Nanobody design against a DUF732 domain-containing protein from Cyanophyceae

Target sequence: MRRYLLALSFAGCLAIAVPPQVHSQSNVLDPVRPKNSPLAKSMCDQFRKLNAQGISAKSQASISSLASSQGLSYIDADVRTTYVIAIHCSTVF

Starting nanobody (VHH) sequence: EVQLVESGGGLVQPGGSLTLSCAASGFTFSDSYLAWYRQAPGKKRELVAGILPSGITQYMDSVKGRFTISRDNAKNSVYLQMNSLRAEDTAVYYCAALDLYARPGRLYWGQGTLVTVSS

Computed backbone of the complex, before any changes:
């Protein structure tokens, strides 16, 4: 595997000055905000398939699967799913 | 500043009912997805119910037919009516909101209200 030995903790030398706390904000919605987002379209198609099987797009199984396939935390997958349903395919449940 | 303040939690017997309320401010409530999540000790926080701006509702399977989410845009409030409560419904319940047009997008969280269903 990689042999990156990064003993780069120069932390002690620099500053004790902690930067102001900045709210970390997720960009989880950026890929699905465009009206013609290919990701949003693909997600809506998948959700319609689930709904045809009587499965909610917001089920734990659906969101867990999206979290795994899209490399997201469960919460972030839920946020992305929620937005896609609300904006791109509001008849999905 | 976004605020979500839950209330209505408490101790209730199995089969009982509670109504949770969440008062919201600091974002465009009528444009937002609103939801209730819950977290039992040692468990992941999970979606219980959600409601879109359109009024379309979503429920986890184990609460369907027992819980009802509703929203009142005039009062900037979202509610969870919980009926036929069971011991497994014991958790801290969190109000959550996503302003669908705000940037950046994130779920905002309340502080939670404890619901205990004693057997």
């Amino acid at each position: 595997m990689r042999r990156y030995l990064l003993a780069l903790s120069f932390a002690g030398c620099l500053a004790i000055a902690v930067p102001p706390q900045v709210h970390s904000q997720s960009n989880v919605l950026d890929p699905v905000r465009p009206k013609n987002s290919p990701l949003a379209k693909s997600m809506c198609d998948q959700f319609r398939k689930l709904n045809a099987q009587g499965i909610s797009a917001k089920s734990q199984a659906s969101i867990s699967s999206l979290a795994s396939s899209q490399g997201l935390s469960y919460i972030d997958a839920d946020v992305r799913t929620t937005y896609v349903i609300a904006i791109h395919c509001s008849t999905v449940f | 500043e976004v605020q979500l303040v839950e209330s209505g939690g408490g101790l209730v017997q199995p089969g009982g009912s509670l109504t949770l309320s969440c008062a919201a401010s600091g974002f465009t409530f009528s444009d937002s997805y609103l939801a209730w999540y819950r977290q039992a000790p040692g468990k992941k926080r999970e979606l219980v119910a959600g409601i879109l701006p359109s009024g379309i509702t979503q429920y986890m399977d184990s609460v369907k037919g027992r819980f009802t989410i509703s929203r009142d845009n005039a009062k900037n409030s979202v509610y969870l009516q919980m009926n036929s409560l069971r011991a497994e419904d014991t958790a801290v319940y969190y109000c959550a909101a996503l302003d669908l047009y705000a940037r950046p997008g994130r779920l905002y969280w309340g502080q939670g209200t404890l619901v205990t269903v004693s057997s």

The site centered on a largely hydrophobic helical face of the target, formed by I75, D78, V79, T82, Y83, A86 and I87. Around it lay loop residues, including N27, R33, K58 and S90 to F93. Each chain is numbered sequentially, without an antibody numbering scheme. All structures were modelled, and effects on binding were computed from them rather than measured.

At the start, the binder's CDR3 covered the helix with L98, L100, Y101 and L107, while its framework residues Y37 and W109 met target D78 and I75, respectively. Binder Y33, L47 and Q58 gathered around target K58. Each trial mutated the incumbent, meaning the best binder so far.

Trial 1 combined Y to T at position 33 with R to D at position 103 and was predicted to weaken binding greatly. In CDR1, Y33 had hydrogen-bonded to target K58 and rested on T82. In CDR3, R103 had lain against target R33 despite their shared positive charge. The variant could not be placed reliably, so any benefit from reversing that charge could not be separated from the loss of the tyrosine.

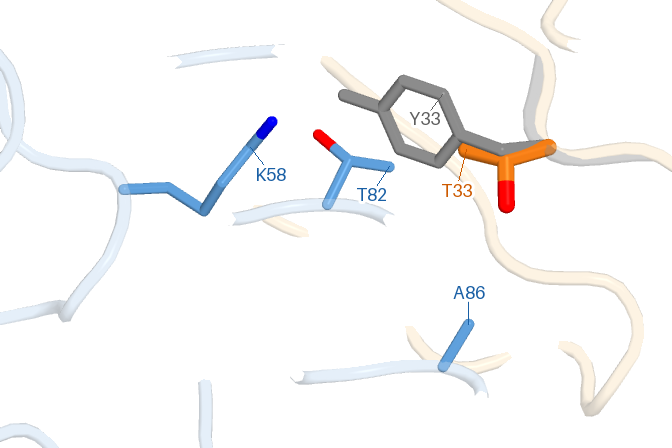
Y to T at position 33 is overlaid on the earlier pose, with the old side chain gray, the new one orange, and target K58, T82 and A86 blue. These views use one predicted model apiece and draw its polar contacts as dashes; the text follows the consensus of the predictions, so the two can differ.

Trial 2, L to K at position 107, sharply weakened predicted binding. This CDR3 leucine had packed against target V79, and the lysine variant had no dependable pose. Placing a charge at a nonpolar contact was a likely cost.

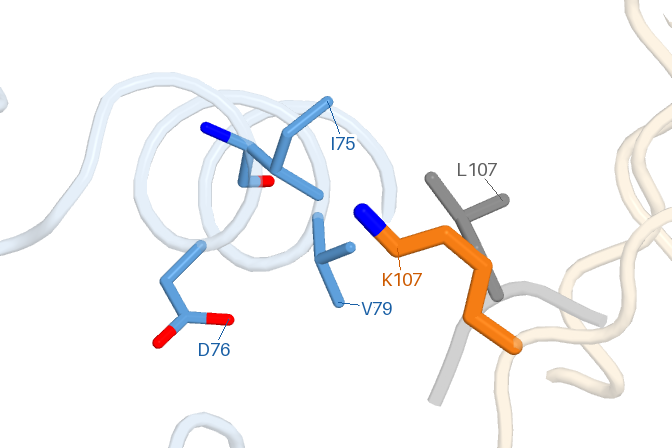
L to K at position 107 is overlaid on the earlier pose near target I75, D76 and V79.

In trial 3, L to G at position 100 and P to H at position 104 together were predicted to weaken binding severely. Binder L100 had covered target Y83 and A86, whereas P104 only grazed target S26, N27 and R33. Glycine would remove that packing and might loosen CDR3, but the pose was uncertain and the trial isolated neither mutation.

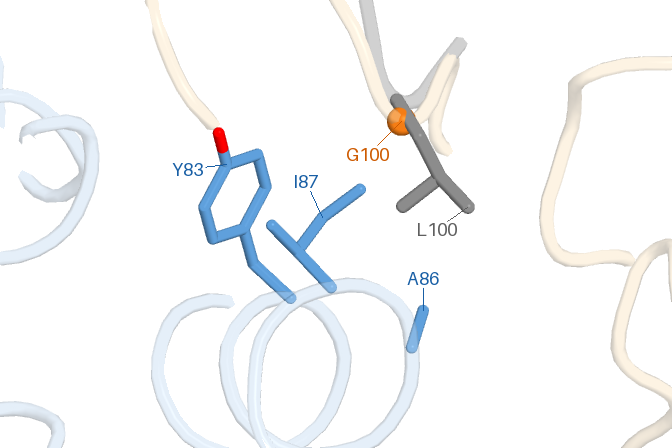
L to G at position 100 is overlaid on the earlier pose beside target Y83, A86 and I87.

Trial 4 paired R to K at position 103 with G to R at position 105, and predicted binding became much weaker. Binder G105 had brushed target S26, V28, L29 and R33. The pair kept one positive charge near target R33 and added a bulky second one, suggesting repulsion or crowding, although no reliable pose showed either.

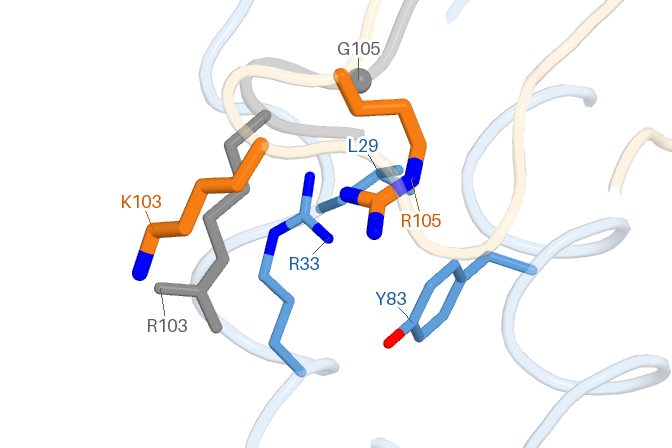
G to R at position 105 and R to K at position 103 are overlaid on the earlier pose near target L29, R33 and Y83.

Trial 5, L to I at position 98, was predicted to weaken binding. The leucine had sat against target V79 and T82, and the variant's placement was unclear. Isoleucine is similarly hydrophobic but branches closer to the backbone, so shape probably mattered here.

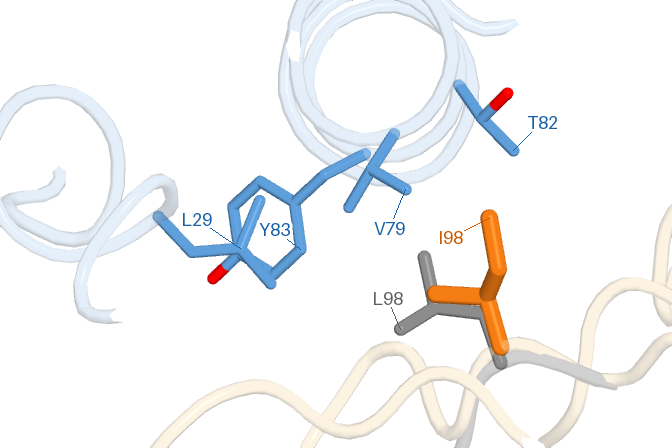
L to I at position 98 is overlaid on the earlier pose among target L29, V79, T82 and Y83.

In trial 6, L to R at position 107 greatly weakened predicted binding. As with lysine, no trustworthy pose emerged. A long side chain with a charged tip was apparently a poor substitute for leucine against target V79.

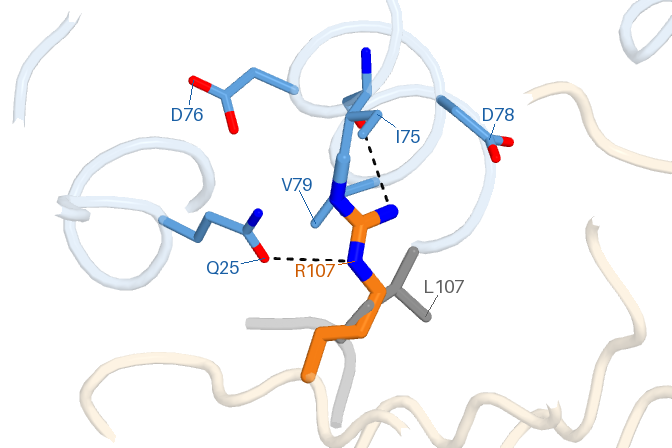
L to R at position 107 is shown with target I75, D76, D78 and V79.

Trial 7 introduced L to M at position 100 and was predicted to weaken binding by a wide margin. The variant's contacts could not be established. Methionine is also nonpolar, but its flexible, unbranched chain may have fitted target Y83 and A86 less well than leucine. The starting design remained the incumbent.

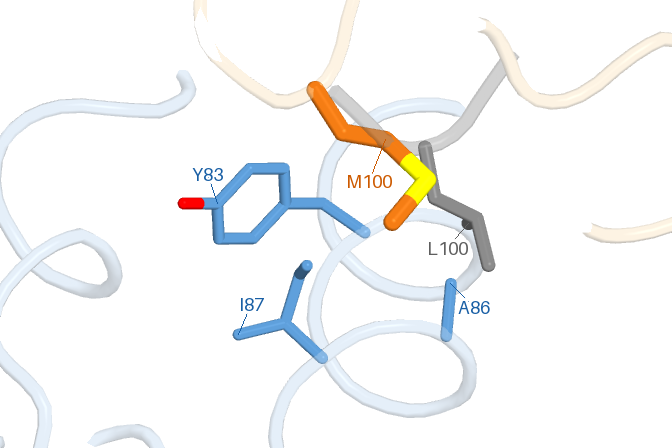
L to M at position 100 appears beside target Y83, A86 and I87.

Trial 8 combined Q to Y at position 58 with A to S at position 102 and was predicted to strengthen binding. In CDR2, Y58 kept the glutamine's packing against target K58, added packing against F93 and hydrogen-bonded to the V92 backbone. Binder A102 had made a backbone hydrogen bond to target R33, while S102 held no consistent contact. The tyrosine's wider reach was a plausible explanation, though neither mutation was tested alone. Both were carried forward.

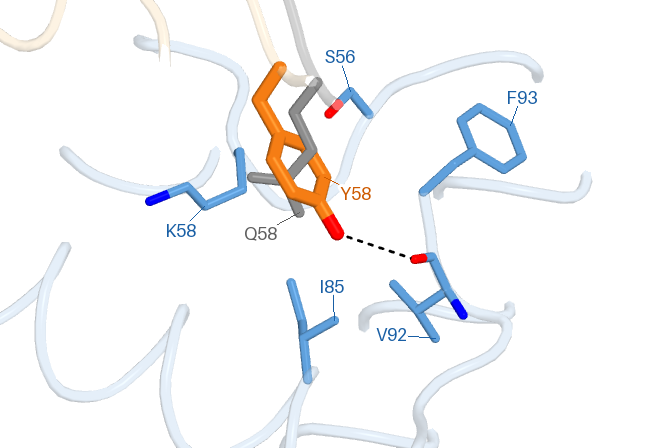
Q to Y at position 58 is shown with target K58, V92 and F93.

Trial 9, L to P at position 100, made predicted binding far weaker. No reliable pose was found. Proline would shorten the reach toward target Y83 and A86 and constrain the CDR3 backbone, and either effect could have contributed.

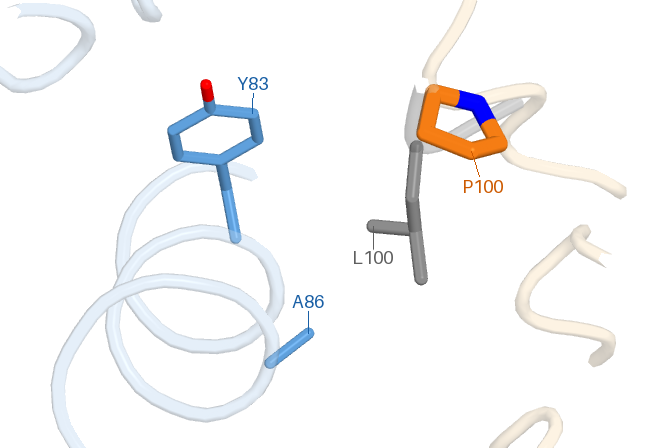
L to P at position 100 is overlaid on the earlier pose near target Y83 and A86.

With L to K at position 98, trial 10 was predicted to weaken binding heavily. The incumbent's leucine contacted target V79, and the variant could not be positioned with confidence. As at position 107, the surface around that valine seemed to disfavor a positive charge.

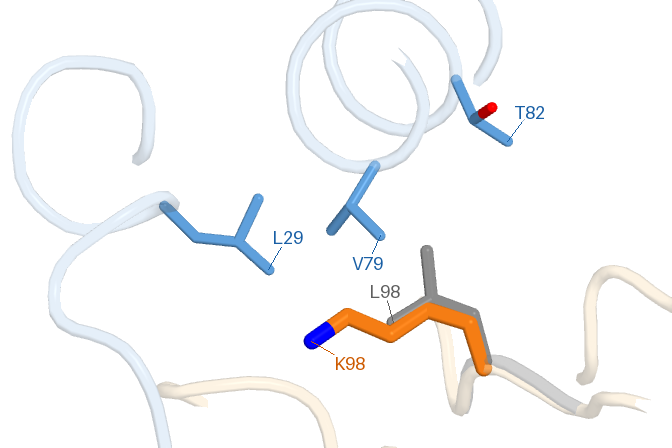
L to K at position 98 is overlaid on the earlier pose near target L29, V79 and T82.

Trial 11, S to G at position 54, left predicted binding essentially unchanged. Neither residue at this CDR2 position kept a lasting contact with the target, which was consistent with the outcome. The incumbent retained serine.

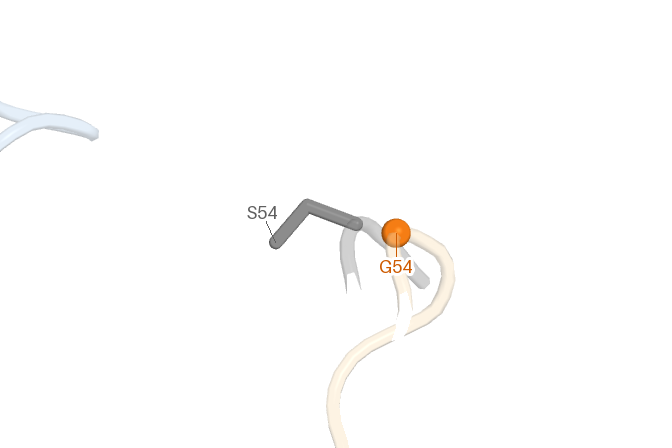
S to G at position 54 is shown with no target residue near enough to draw.

In trial 12, Y to D at position 33 was predicted to weaken binding drastically. Aspartate might seem a natural partner for target K58, but the variant had no convincing pose. It was probably too short to replace a tyrosine that both hydrogen-bonded to that lysine and covered target T82.

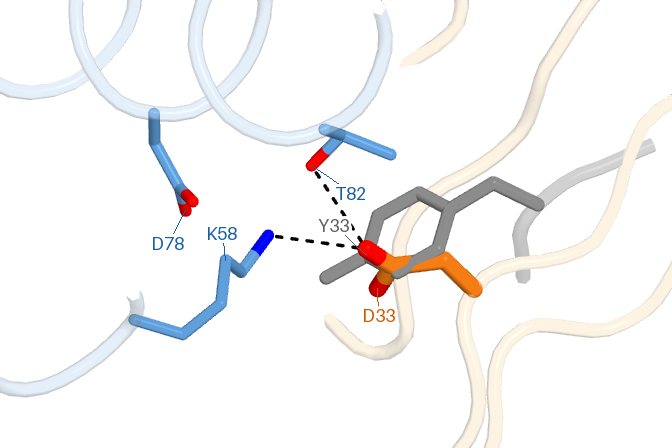
Y to D at position 33 appears with target K58, D78 and T82.

Trial 13 joined Y to Q at position 33 with Y to M at position 101, greatly weakening predicted binding. Two aromatic rings were removed, one beside target K58 and T82 and the other against I87. Lost packing was a reasonable suspect, but the new contacts were uncertain and each mutation's share was unknown.

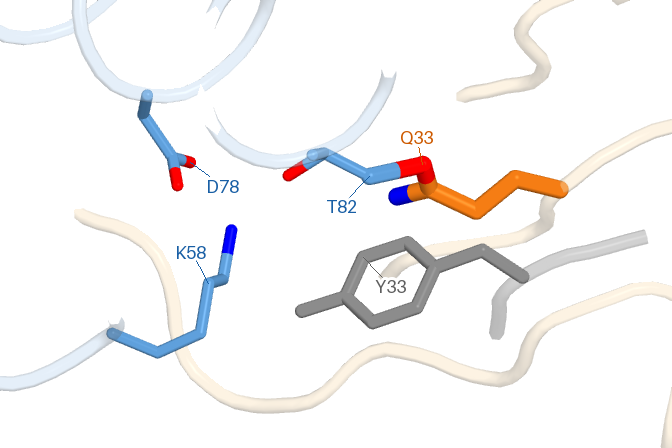
Y to Q at position 33 is shown near target K58, D78 and T82.

Trial 14, I to R at position 56, was predicted to strengthen binding. The CDR2 isoleucine had scarcely reached target S90. Arginine hydrogen-bonded to the backbones of target S90 and V92 and lay against T91. Its length and hydrogen-bond donors probably suited the carbonyl groups of this loop, and R56 joined the incumbent.

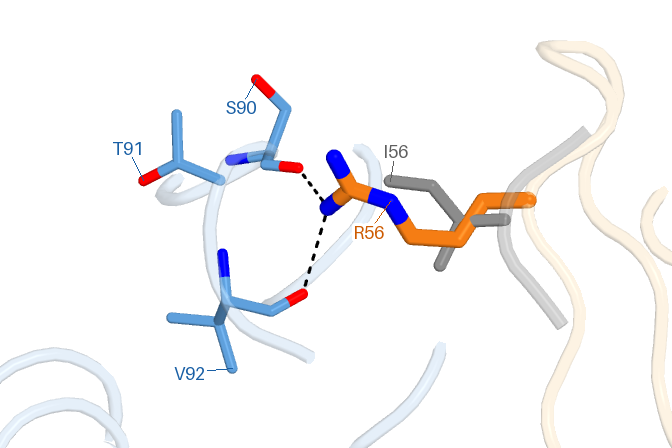
I to R at position 56 appears beside target S90, T91 and V92.

In trial 15, Y to R at position 58 strongly weakened predicted binding. Arginine still touched target K58 but brought a like charge close to it and gave up the contacts with V92 and F93. Binder Y33 also lost its hydrogen bond to target K58, suggesting that the disturbance spread beyond the mutated residue.

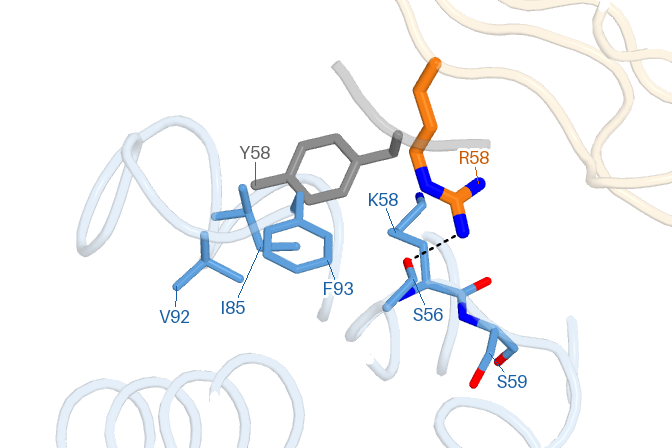
Y to R at position 58 is shown with target K58, V92 and F93.

Trial 16 combined Y to D at position 33 with L to V at position 100, and binding was predicted to be far weaker. The original residues had contacted target K58, T82, Y83 and A86, while the variant lacked a dependable pose. The aspartate had already been very costly alone, so this revealed little about valine.

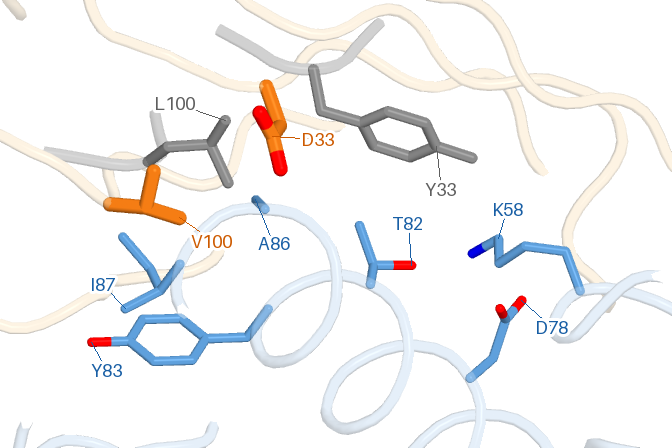
Y to D at position 33 and L to V at position 100 appear with target K58, T82, Y83 and A86.

In trial 17, R to G at position 56 with L to V at position 100 was predicted to weaken binding substantially. Glycine lost the arginine's contacts with target S90, T91 and V92, and valine met target I87 instead of Y83 and A86. Either change, or both, could have caused the large loss.

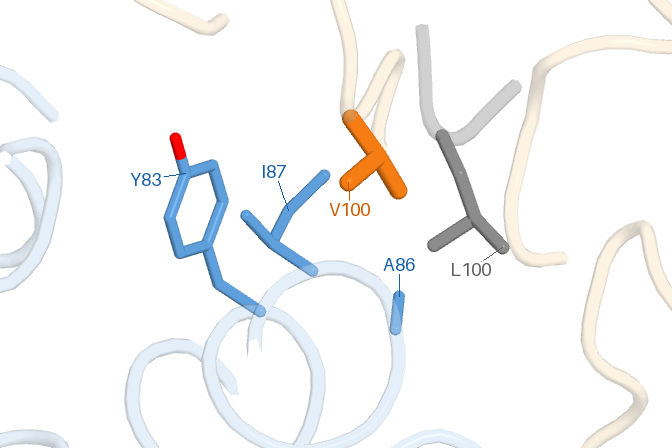
L to V at position 100 is shown beside target Y83, A86 and I87.

Trial 18, Y to N at position 58, left predicted binding much weaker. Asparagine stayed against target K58 but no longer engaged V92 or F93. Because a neutral replacement also fared poorly, charge alone was unlikely to explain this position's preference for tyrosine.

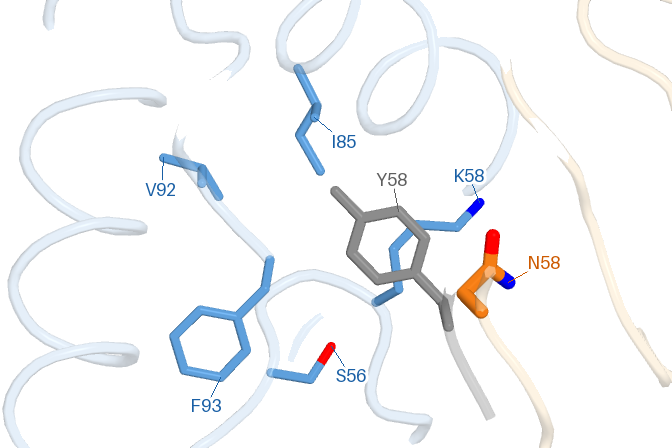
Y to N at position 58 appears with target K58, V92 and F93.

Trial 19, P to H at position 104, was predicted to strengthen binding. Proline had only skimmed target S26 and R33, whereas H104 formed a backbone hydrogen bond with target N27, and neighboring binder R103 gained one too. Removing proline's constraint may have let CDR3 settle against this loop. H104 was kept, and its effect here suggested that glycine at position 100 had driven the loss in trial 3, although the incumbent had since changed.

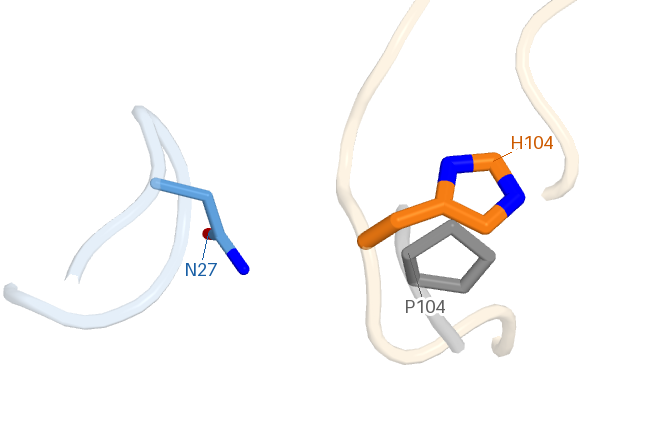
P to H at position 104 is shown with target N27.

The best design carried Y58, S102, R56 and H104. It had a confidently modelled interface and was predicted to bind far more strongly than the starting nanobody.

Final sequence: EVQLVESGGGLVQPGGSLTLSCAASGFTFSDSYLAWYRQAPGKKRELVAGILPSGRTYYMDSVKGRFTISRDNAKNSVYLQMNSLRAEDTAVYYCAALDLYSRHGRLYWGQGTLVTVSS

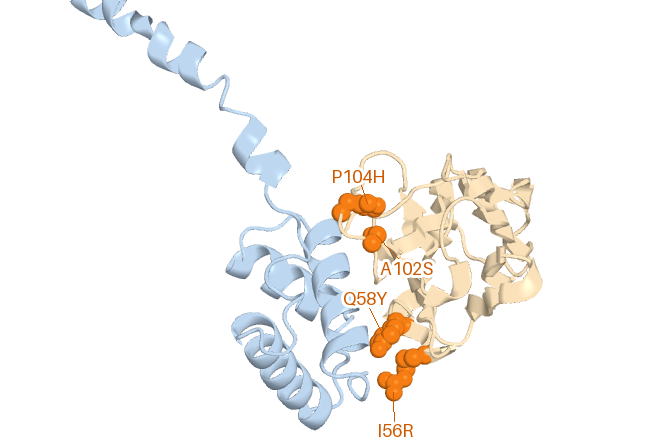
The whole final complex shows the target in pale blue and the binder in pale orange, with side chains that differ from the start as orange spheres.

On the target helix, the predictions favored closely fitting hydrophobic side chains: binder L98 and L107 on target V79, and L100 on Y83 and A86. They also favored tyrosine at position 33 to bridge target K58 and T82. Binder Y101 on target I87, W109 on I75, and Y37 on I75 and D78 completed this face, though none was tested alone.

Around that core, the predictions favored hydrogen bonds to the target's loops. Tyrosine at position 58 and arginine at 56 both bonded to the target V92 backbone in the final model, with the tyrosine also packing against K58 and F93. Binder residues 102 to 104 made backbone hydrogen bonds with target N27 and R33, with histidine preferred over proline at 104. The predictions argued against positive charge at positions 58, 98 and 107, short polar replacements for the tyrosines at 33 and 58, and even the conservative substitutions tried for leucine at 98 and 100.